Client: An arginine on a loop of my target, a winged helix DNA-binding protein from Alphaproteobacteria, faces both acidic and nonpolar side chains on a 90-residue minibinder.

The target is: MPALSEMEFALVIQSNAYHRWIARCAAAAGGQGLSAMDVQILHAVNHRGRTKSLTELTMMFNIDDTHVVAYALKKLEAQKLVKSGRRGKEKTVAITGAGAALCLRYREVREALLVSGMKQLGMDEARLSELAALMRMLSGQYDQASRAAASL

The starting binder is: MEEIIKKHEELAKEYDKLAEEKGGTFAHSVALGYSEMALDAMELGDVFELRSYYNKMVSIYKSDKVKDKELKELFKEAIETAKKFLEASS

Modelled complex:
Amino acid sequence: MPALSEMEFALVIQSNAYHRWIARCAAAAGGQGLSAMDVQILHAVNHRGRTKSLTELTMMFNIDDTHVVAYALKKLEAQKLVKSGRRGKEKTVAITGAGAALCLRYREVREALLVSGMKQLGMDEARLSELAALMRMLSGQYDQASRAAASL
Amino acid sequence: MEEIIKKHEELAKEYDKLAEEKGGTFAHSVALGYSEMALDAMELGDVFELRSYYNKMVSIYKSDKVKDKELKELFKEAIETAKKFLEASS
């Protein structure tokens, strides 16, 4: 199926560009030395401003390996952007004032540099929403195929 | 629609507070996670994703993994607000 292979290659290219953008945007916002994953986890911790468990964070990103999330949290805590705690046996994390401020500055940089360019491309909300829906369907299909392969 | 969203948000906040007071479990964190993902979908008007999260919430409820009576009732109310949003969107 040539179109599937074409889509998969475009995904690799887009993913690399997206991750570079996230890291560059965060650096411009004052968050040096953070990877794309670190920044994504930071925004997840900031979401709704409440304390979150490690379980919730892994769910939000469809991540199998909790060590990936834990490593990002360790880096973020070292920069005083988040603060860890515990709820029973479960590790928790909350956003700090510095972390929330970085997320706000990140949004401002993103609006100025990325969103404006998207409008110039003629990308509308409907097209982006349709693309997001297709990406979620593909994610589900890849996960299903992966589970089937593991049973071989 | 805004009234349904506001109610769902209040239920999620109340659930979070009560789960914390009761020494929350992994099952409680999963239930809250899907409830807030449903809230996100409602706020975006993403009916397709909302139905997916709604189905997951129902599955968790039927599994009986949320044992506490008060938490279970709050979660059931969150399922009902998600259902009402879906019905109003059809």

Consultant: That is target Arg48, which lies against the binder's second helix. Every structure and binding change here is computed rather than measured, and reflects how a prediction rates each variant's interface.

Client: Binder Asp40, on that helix, forms a salt bridge with Arg48, and both touches and hydrogen bonds to target His47. Is Asp40 to Ala likely to hurt the interaction?

Consultant: Yes, it is predicted to hurt badly, and the variant cannot be placed reliably on the target. Alanine offers neither a charge nor a side-chain hydrogen bond, so presumably both links are lost.

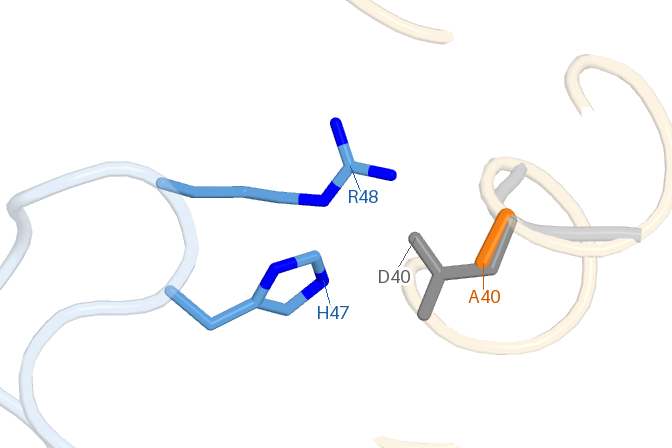
Asp40 to Ala laid onto the earlier design's pose, with the old side chain gray, the new one orange, and target His47 and Arg48 blue. In every panel, a dashed line is a polar contact in that particular model; the text counts only contacts that most of the models share.

Client: Binder Asp16, on the first helix, pairs with target Arg87, while Gly33, on the second, grazes target Glu56 and Met59. What do Asp16 to Glu and Gly33 to Ala together do to affinity?

Consultant: They lower predicted affinity and leave the bound arrangement uncertain. Glutamate may reach too far, or the added methyl may crowd the target, but this trial cannot separate the two.

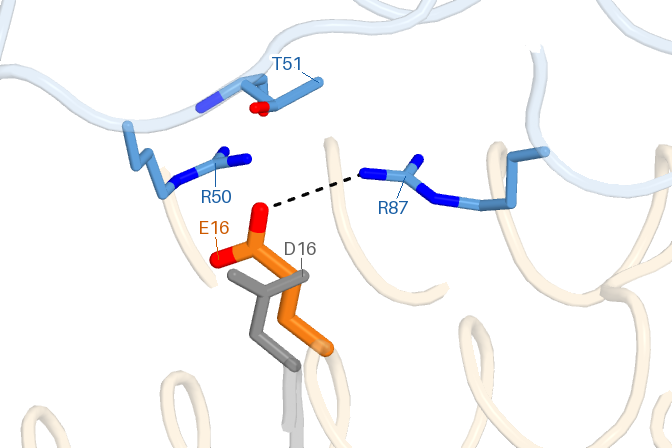
Asp16 to Glu, with target Arg50, Thr51 and Arg87.

Client: Binder Leu39, on the second helix, rests against target Arg48. Does Leu39 to Gln make a better or a worse binder?

Consultant: A worse one, by prediction, with no dependable placement. Arginine has a hydrocarbon stem beneath its charged tip, and leucine probably covers it better than polar glutamine can.

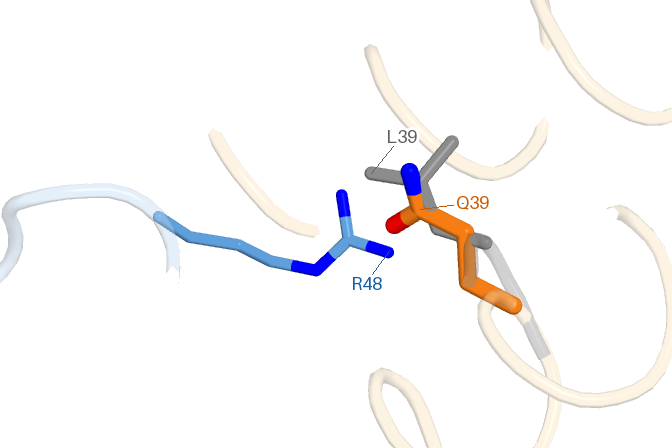
Leu39 to Gln, beside target Arg48.

Client: A helical turn along, binder Glu43 makes a salt bridge with target Arg48. In what direction, if any, would Glu43 to Tyr move binding?

Consultant: Downward, in the model. There is no trustworthy structure to inspect, but an aromatic ring seems a poor replacement for negative charge here.

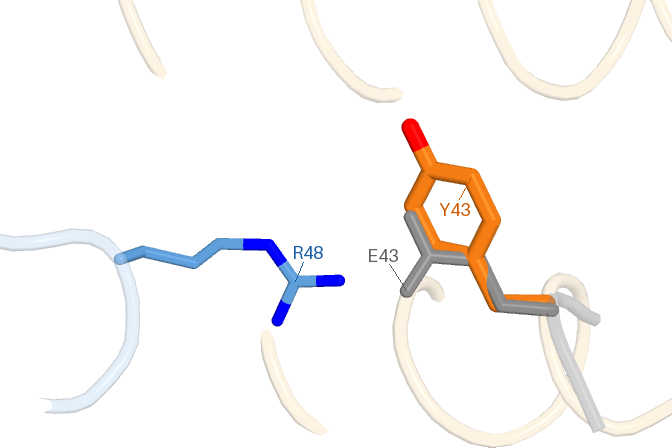
Glu43 to Tyr, beside target Arg48.

Client: Early in the second helix, binder Phe26 lies against target Glu90, and binder Val30 against target Met59. Say whether Phe26 to Lys with Val30 to Lys raises binding.

Consultant: It does, by a large predicted margin, and both substitutions carry forward in the best design so far. Lys26 makes a hydrogen bond involving backbone with Glu90, and Lys30 contacts target Thr55 as well as Met59. Binder Gly24, in a loop, gains a backbone-to-backbone hydrogen bond with target Arg87. Lysine may suit the acidic neighbourhood while its long stem supplies packing, though neither substitution can take the credit alone.

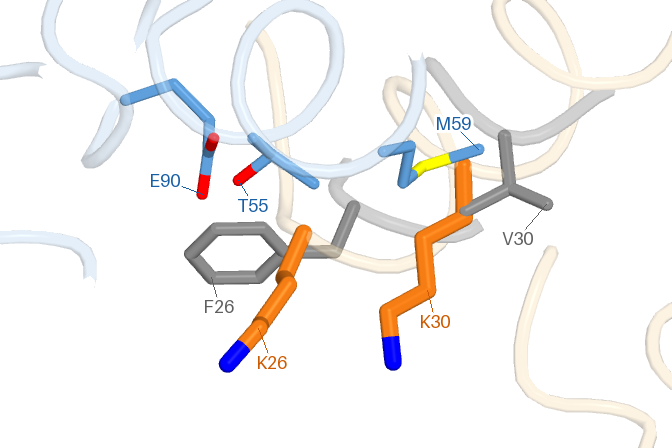
Phe26 to Lys and Val30 to Lys, with target Thr55, Met59 and Glu90.

Client: Binder Glu49, on the third helix, leans on target Arg136. How would you characterise the impact of Glu49 to Asn on the bound state?

Consultant: Its predicted stability is about the same, so the substitution is not kept. Asparagine only brushes Arg136, and binder Met37 loses contact with target Met60. Apparently neither contact is decisive.

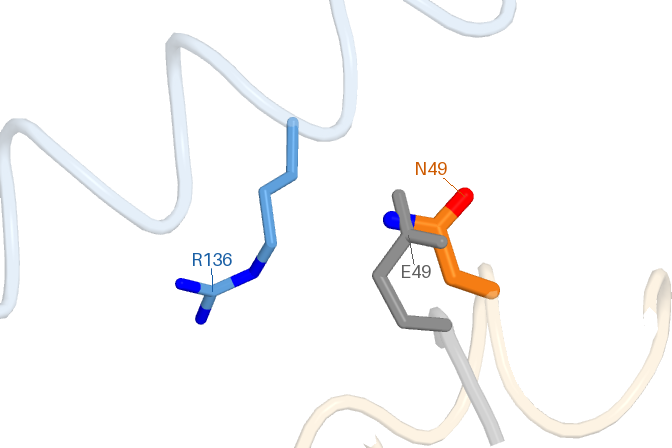
Glu49 to Asn, near target Arg136.

Client: In the best design so far, binder Asp40 still links to target His47 and Arg48. Is Asp40 to Leu likely to hurt?

Consultant: Yes, the expected loss is large, and no convincing complex emerges. Leucine branches much as aspartate does, which suggests that shape cannot stand in for the hydrogen bond and salt bridge.

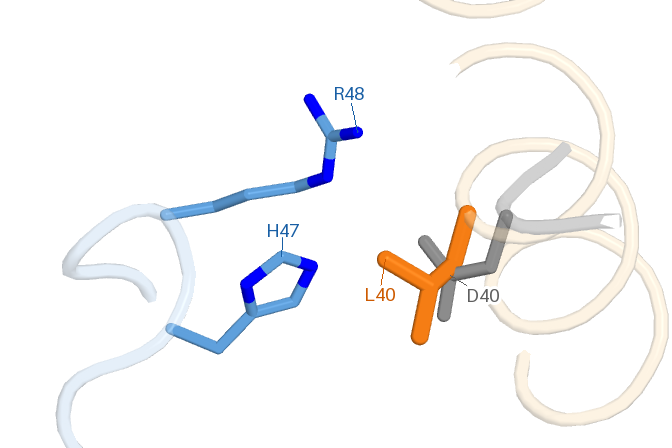
Asp40 to Leu, with target His47 and Arg48.

Client: On the binder's third helix, Glu49 touches target Arg136, while Ser63 has no consistent partner on the target. Tell me what Glu49 to Asn plus Ser63 to Ala does to affinity.

Consultant: It leaves computed affinity roughly unchanged, and neither is retained. This time Asn49 does rest against Arg136, and Ala63 makes no lasting contact. Position 49 again appears not to need a charge.

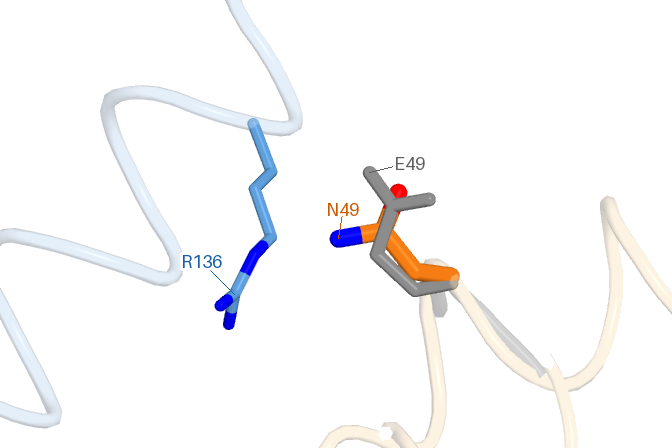
Glu49 to Asn in the paired variant, near target Arg136.

Client: Binder Ala19, on the first helix, just reaches target Arg87, and binder Gly33 skims target Glu56 and Met59. Would Ala19 to Glu with Gly33 to Asn give a better or a worse binder?

Consultant: A much worse binder, the prediction says. Glu19 gains a salt bridge with Arg87, and Asn33 presses against Glu56 and Met59. However, binder Gly24 loses its backbone bond to Arg87, and binder Met37 comes off Met59. Bulk at position 33 may wedge the surfaces apart, although Glu19 could also be responsible. New contacts can come at the cost of existing ones.

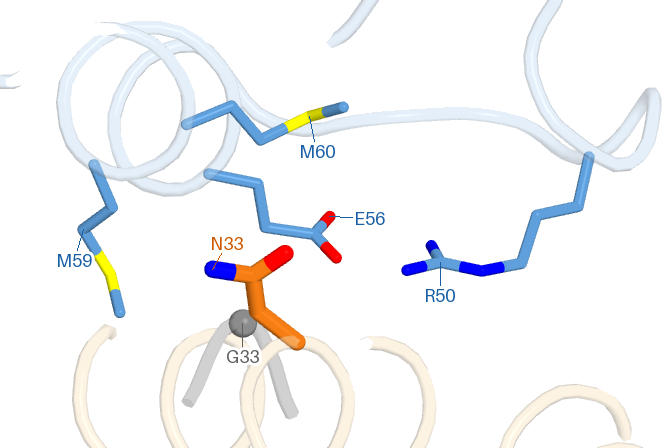
Gly33 to Asn, among target Arg50, Glu56, Met59 and Met60.

Client: Which way would binder Asp40 to Gln move binding, given the aspartate's hydrogen bond to target His47 and salt bridge to Arg48?

Consultant: Sharply downward, as modelled. Gln40 holds no stable contact, and the binder also loses the links from Gly24 to target Arg87 and from Met37 to target Met60. Binder Glu9 and Glu36 pick up salt bridges with Arg48 without making up the loss. Taken with alanine and leucine, this points to a need for a short, negatively charged side chain.

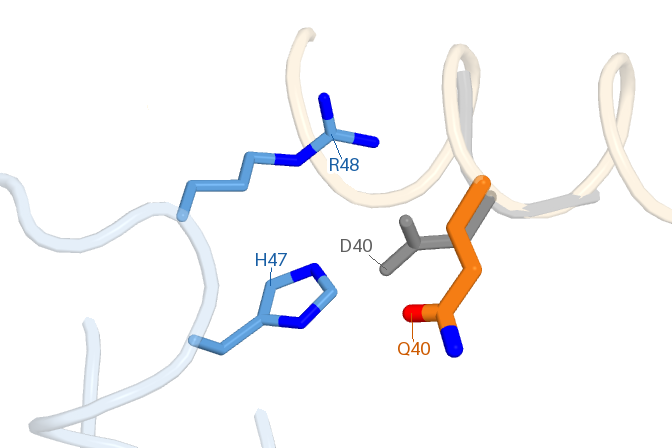
Asp40 to Gln, with target His47 and Arg48.

Client: Binder Ser29, on the second helix, hydrogen bonds to target Ser53 and Glu90 and sits against Thr55. Does Ser29 to Tyr raise binding?

Consultant: It doesn't; it lowers predicted binding. Tyrosine spreads across target Ser53, Glu56, Arg87 and Glu90, but serine's hydrogen bonds disappear, as does binder Gly24's bond to Arg87. A small hydroxyl group probably fits this polar spot better.

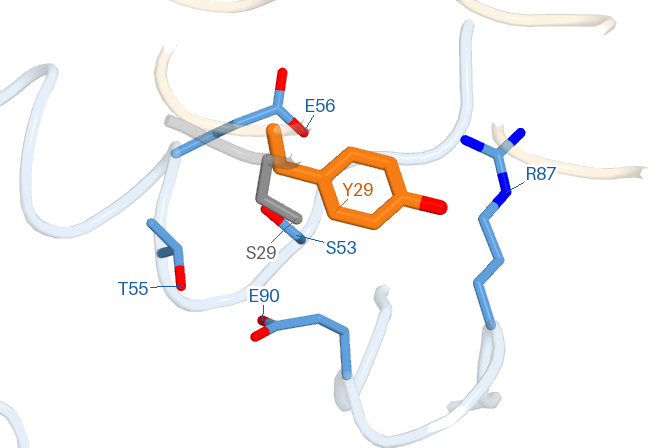
Ser29 to Tyr, among target Ser53, Thr55, Glu56, Arg87 and Glu90.

Client: Binder Lys26 has that backbone hydrogen bond with target Glu90. How does Lys26 to Leu affect the bound state?

Consultant: It is predicted to be strongly destabilised. Leucine settles against target Thr55, and the Glu90 bond goes. Binder Ser29 loses its packing with Thr55, binder Glu20 its packing with target Arg87, and binder Gly24 its bond to Arg87. With the earlier phenylalanine in mind, I infer that this position prefers a flexible, positive side chain to a hydrophobic one.

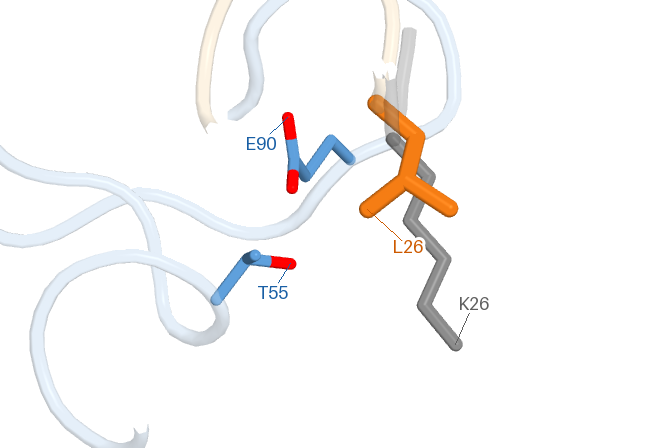
Lys26 to Leu, with target Thr55 and Glu90.

Client: Binder Asp16 touches target Arg50 and forms a salt bridge with Arg87. Is Asp16 to Trp likely to hurt the interaction?

Consultant: No, it is expected to stay about the same, and Asp16 remains. Tryptophan keeps the Arg50 contact and hydrogen bonds to target Thr51. Binder Glu20 and Ser29 gain hydrogen bonds to Thr51 and Arg87, respectively. These gains plausibly offset the loss of the salt bridge, Glu20's packing with Arg87, and the backbone bonds at binder Gly24 and Lys26.

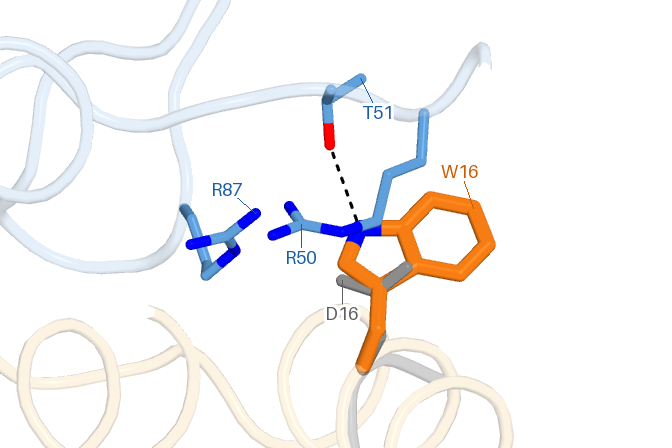
Asp16 to Trp, with target Arg50, Thr51 and Arg87.

Client: On the binder's second helix, Gly33 scarcely meets target Glu56 and Met59, and Leu44 has no regular target contact. What do Gly33 to Ala and Leu44 to Asp do to affinity?

Consultant: They lower modelled affinity greatly. Ala33 now bears on Glu56 and Met59, while Asp44 finds no partner on the target. Binder Glu20 stops packing against target Arg87, and binder Gly24 and Lys26 lose their backbone bonds. Crowding at position 33 would fit again, but aspartate is a poor helix former and might unsettle the binder itself.

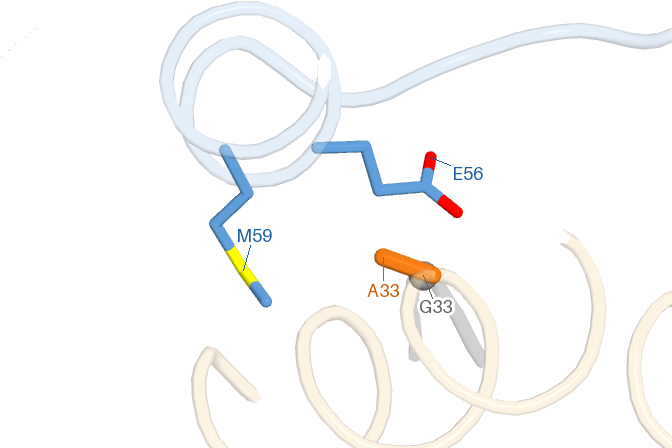
Gly33 to Ala, facing target Glu56 and Met59.

Client: Binder Glu9, on the first helix, lightly touches target Arg48, and binder Ser29 hydrogen bonds to target Ser53 and Glu90. Say whether Glu9 to Arg with Ser29 to Asp raises binding.

Consultant: It doesn't; computed binding falls. Asp29 keeps the Ser53 bond and gains a salt bridge with target Arg87, but sits close to the negative Glu90. Arg9 likewise brings positive charge near Arg48. Either repulsion could explain the decline.

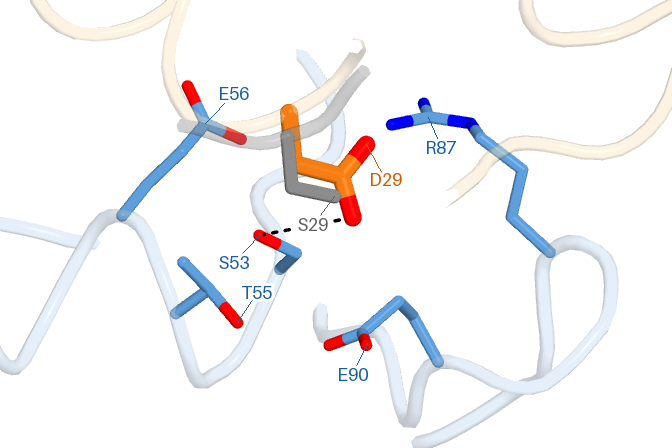
Ser29 to Asp, among target Ser53, Thr55, Glu56, Arg87 and Glu90.

Client: Binder Glu36, midway along the second helix, lies against target Arg50 in a salt bridge, close to target Glu56. In what direction would Glu36 to Phe move binding?

Consultant: Upward, in the prediction, making this the best design so far. The ring rests against target Arg48 and Arg50. Binder Leu32 shifts from Arg50 to Glu56, and binder Ser29 adds packing with target Glu90, although target Arg87 loses its packing with binder Glu20 and its bond to Gly24. Aromatic faces pair well with arginine, and removing a negative charge near Glu56 probably helps too.

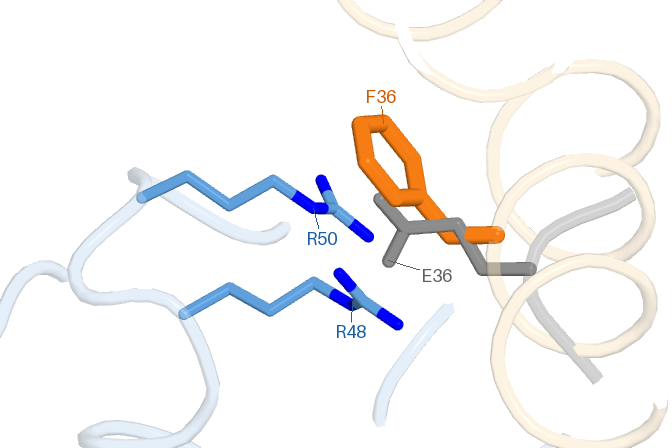
Glu36 to Phe, with target Arg48 and Arg50.

Client: Which design is best overall?

Consultant: The one combining Phe26 to Lys, Val30 to Lys and Glu36 to Phe. It is predicted to bind far better than the start, with a confidently modelled interface.

Its sequence is: MEEIIKKHEELAKEYDKLAEEKGGTKAHSKALGYSFMALDAMELGDVFELRSYYNKMVSIYKSDKVKDKELKELFKEAIETAKKFLEASS

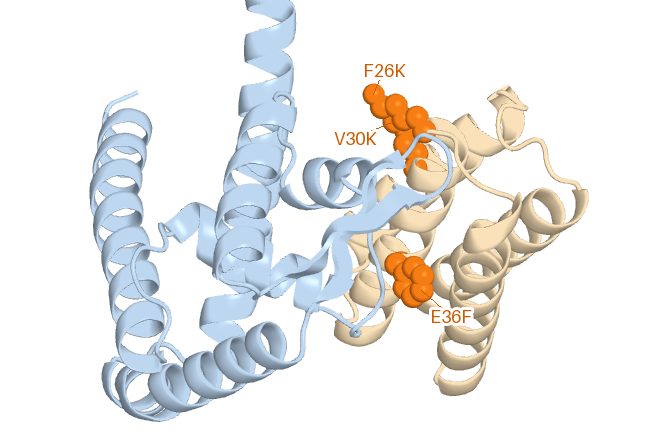
The whole final complex, with the target pale blue, the binder pale orange and side chains that differ from the start as orange spheres.

Client: So what does this target want from a binder?

Consultant: The predictions favor a helix that meets the target's His47, Arg48 and Arg50 loop with both charge and packing. On the binder, that means a short acid at Asp40, another acid at Glu43, a hydrophobic side chain at Leu39 and an aromatic ring at Phe36.

Binder Lys30, Tyr34 and Met37 cover target Met59, while a small hydroxyl at Ser29 and a lysine at position 26 suit the region around target Glu90, though Lys26 shows no steady contact in the final model. Binder Asp16 and Glu20 pair with target Arg87, but position 16 also tolerates tryptophan, as position 49 does asparagine.

The predictions argue against removing the charge at binder positions 40 or 43, glutamine at 39, leucine at 26, a bulky ring at 29, and placing like charges together. They also favor keeping Gly33, since every variant that enlarges it fares worse, though always alongside another substitution.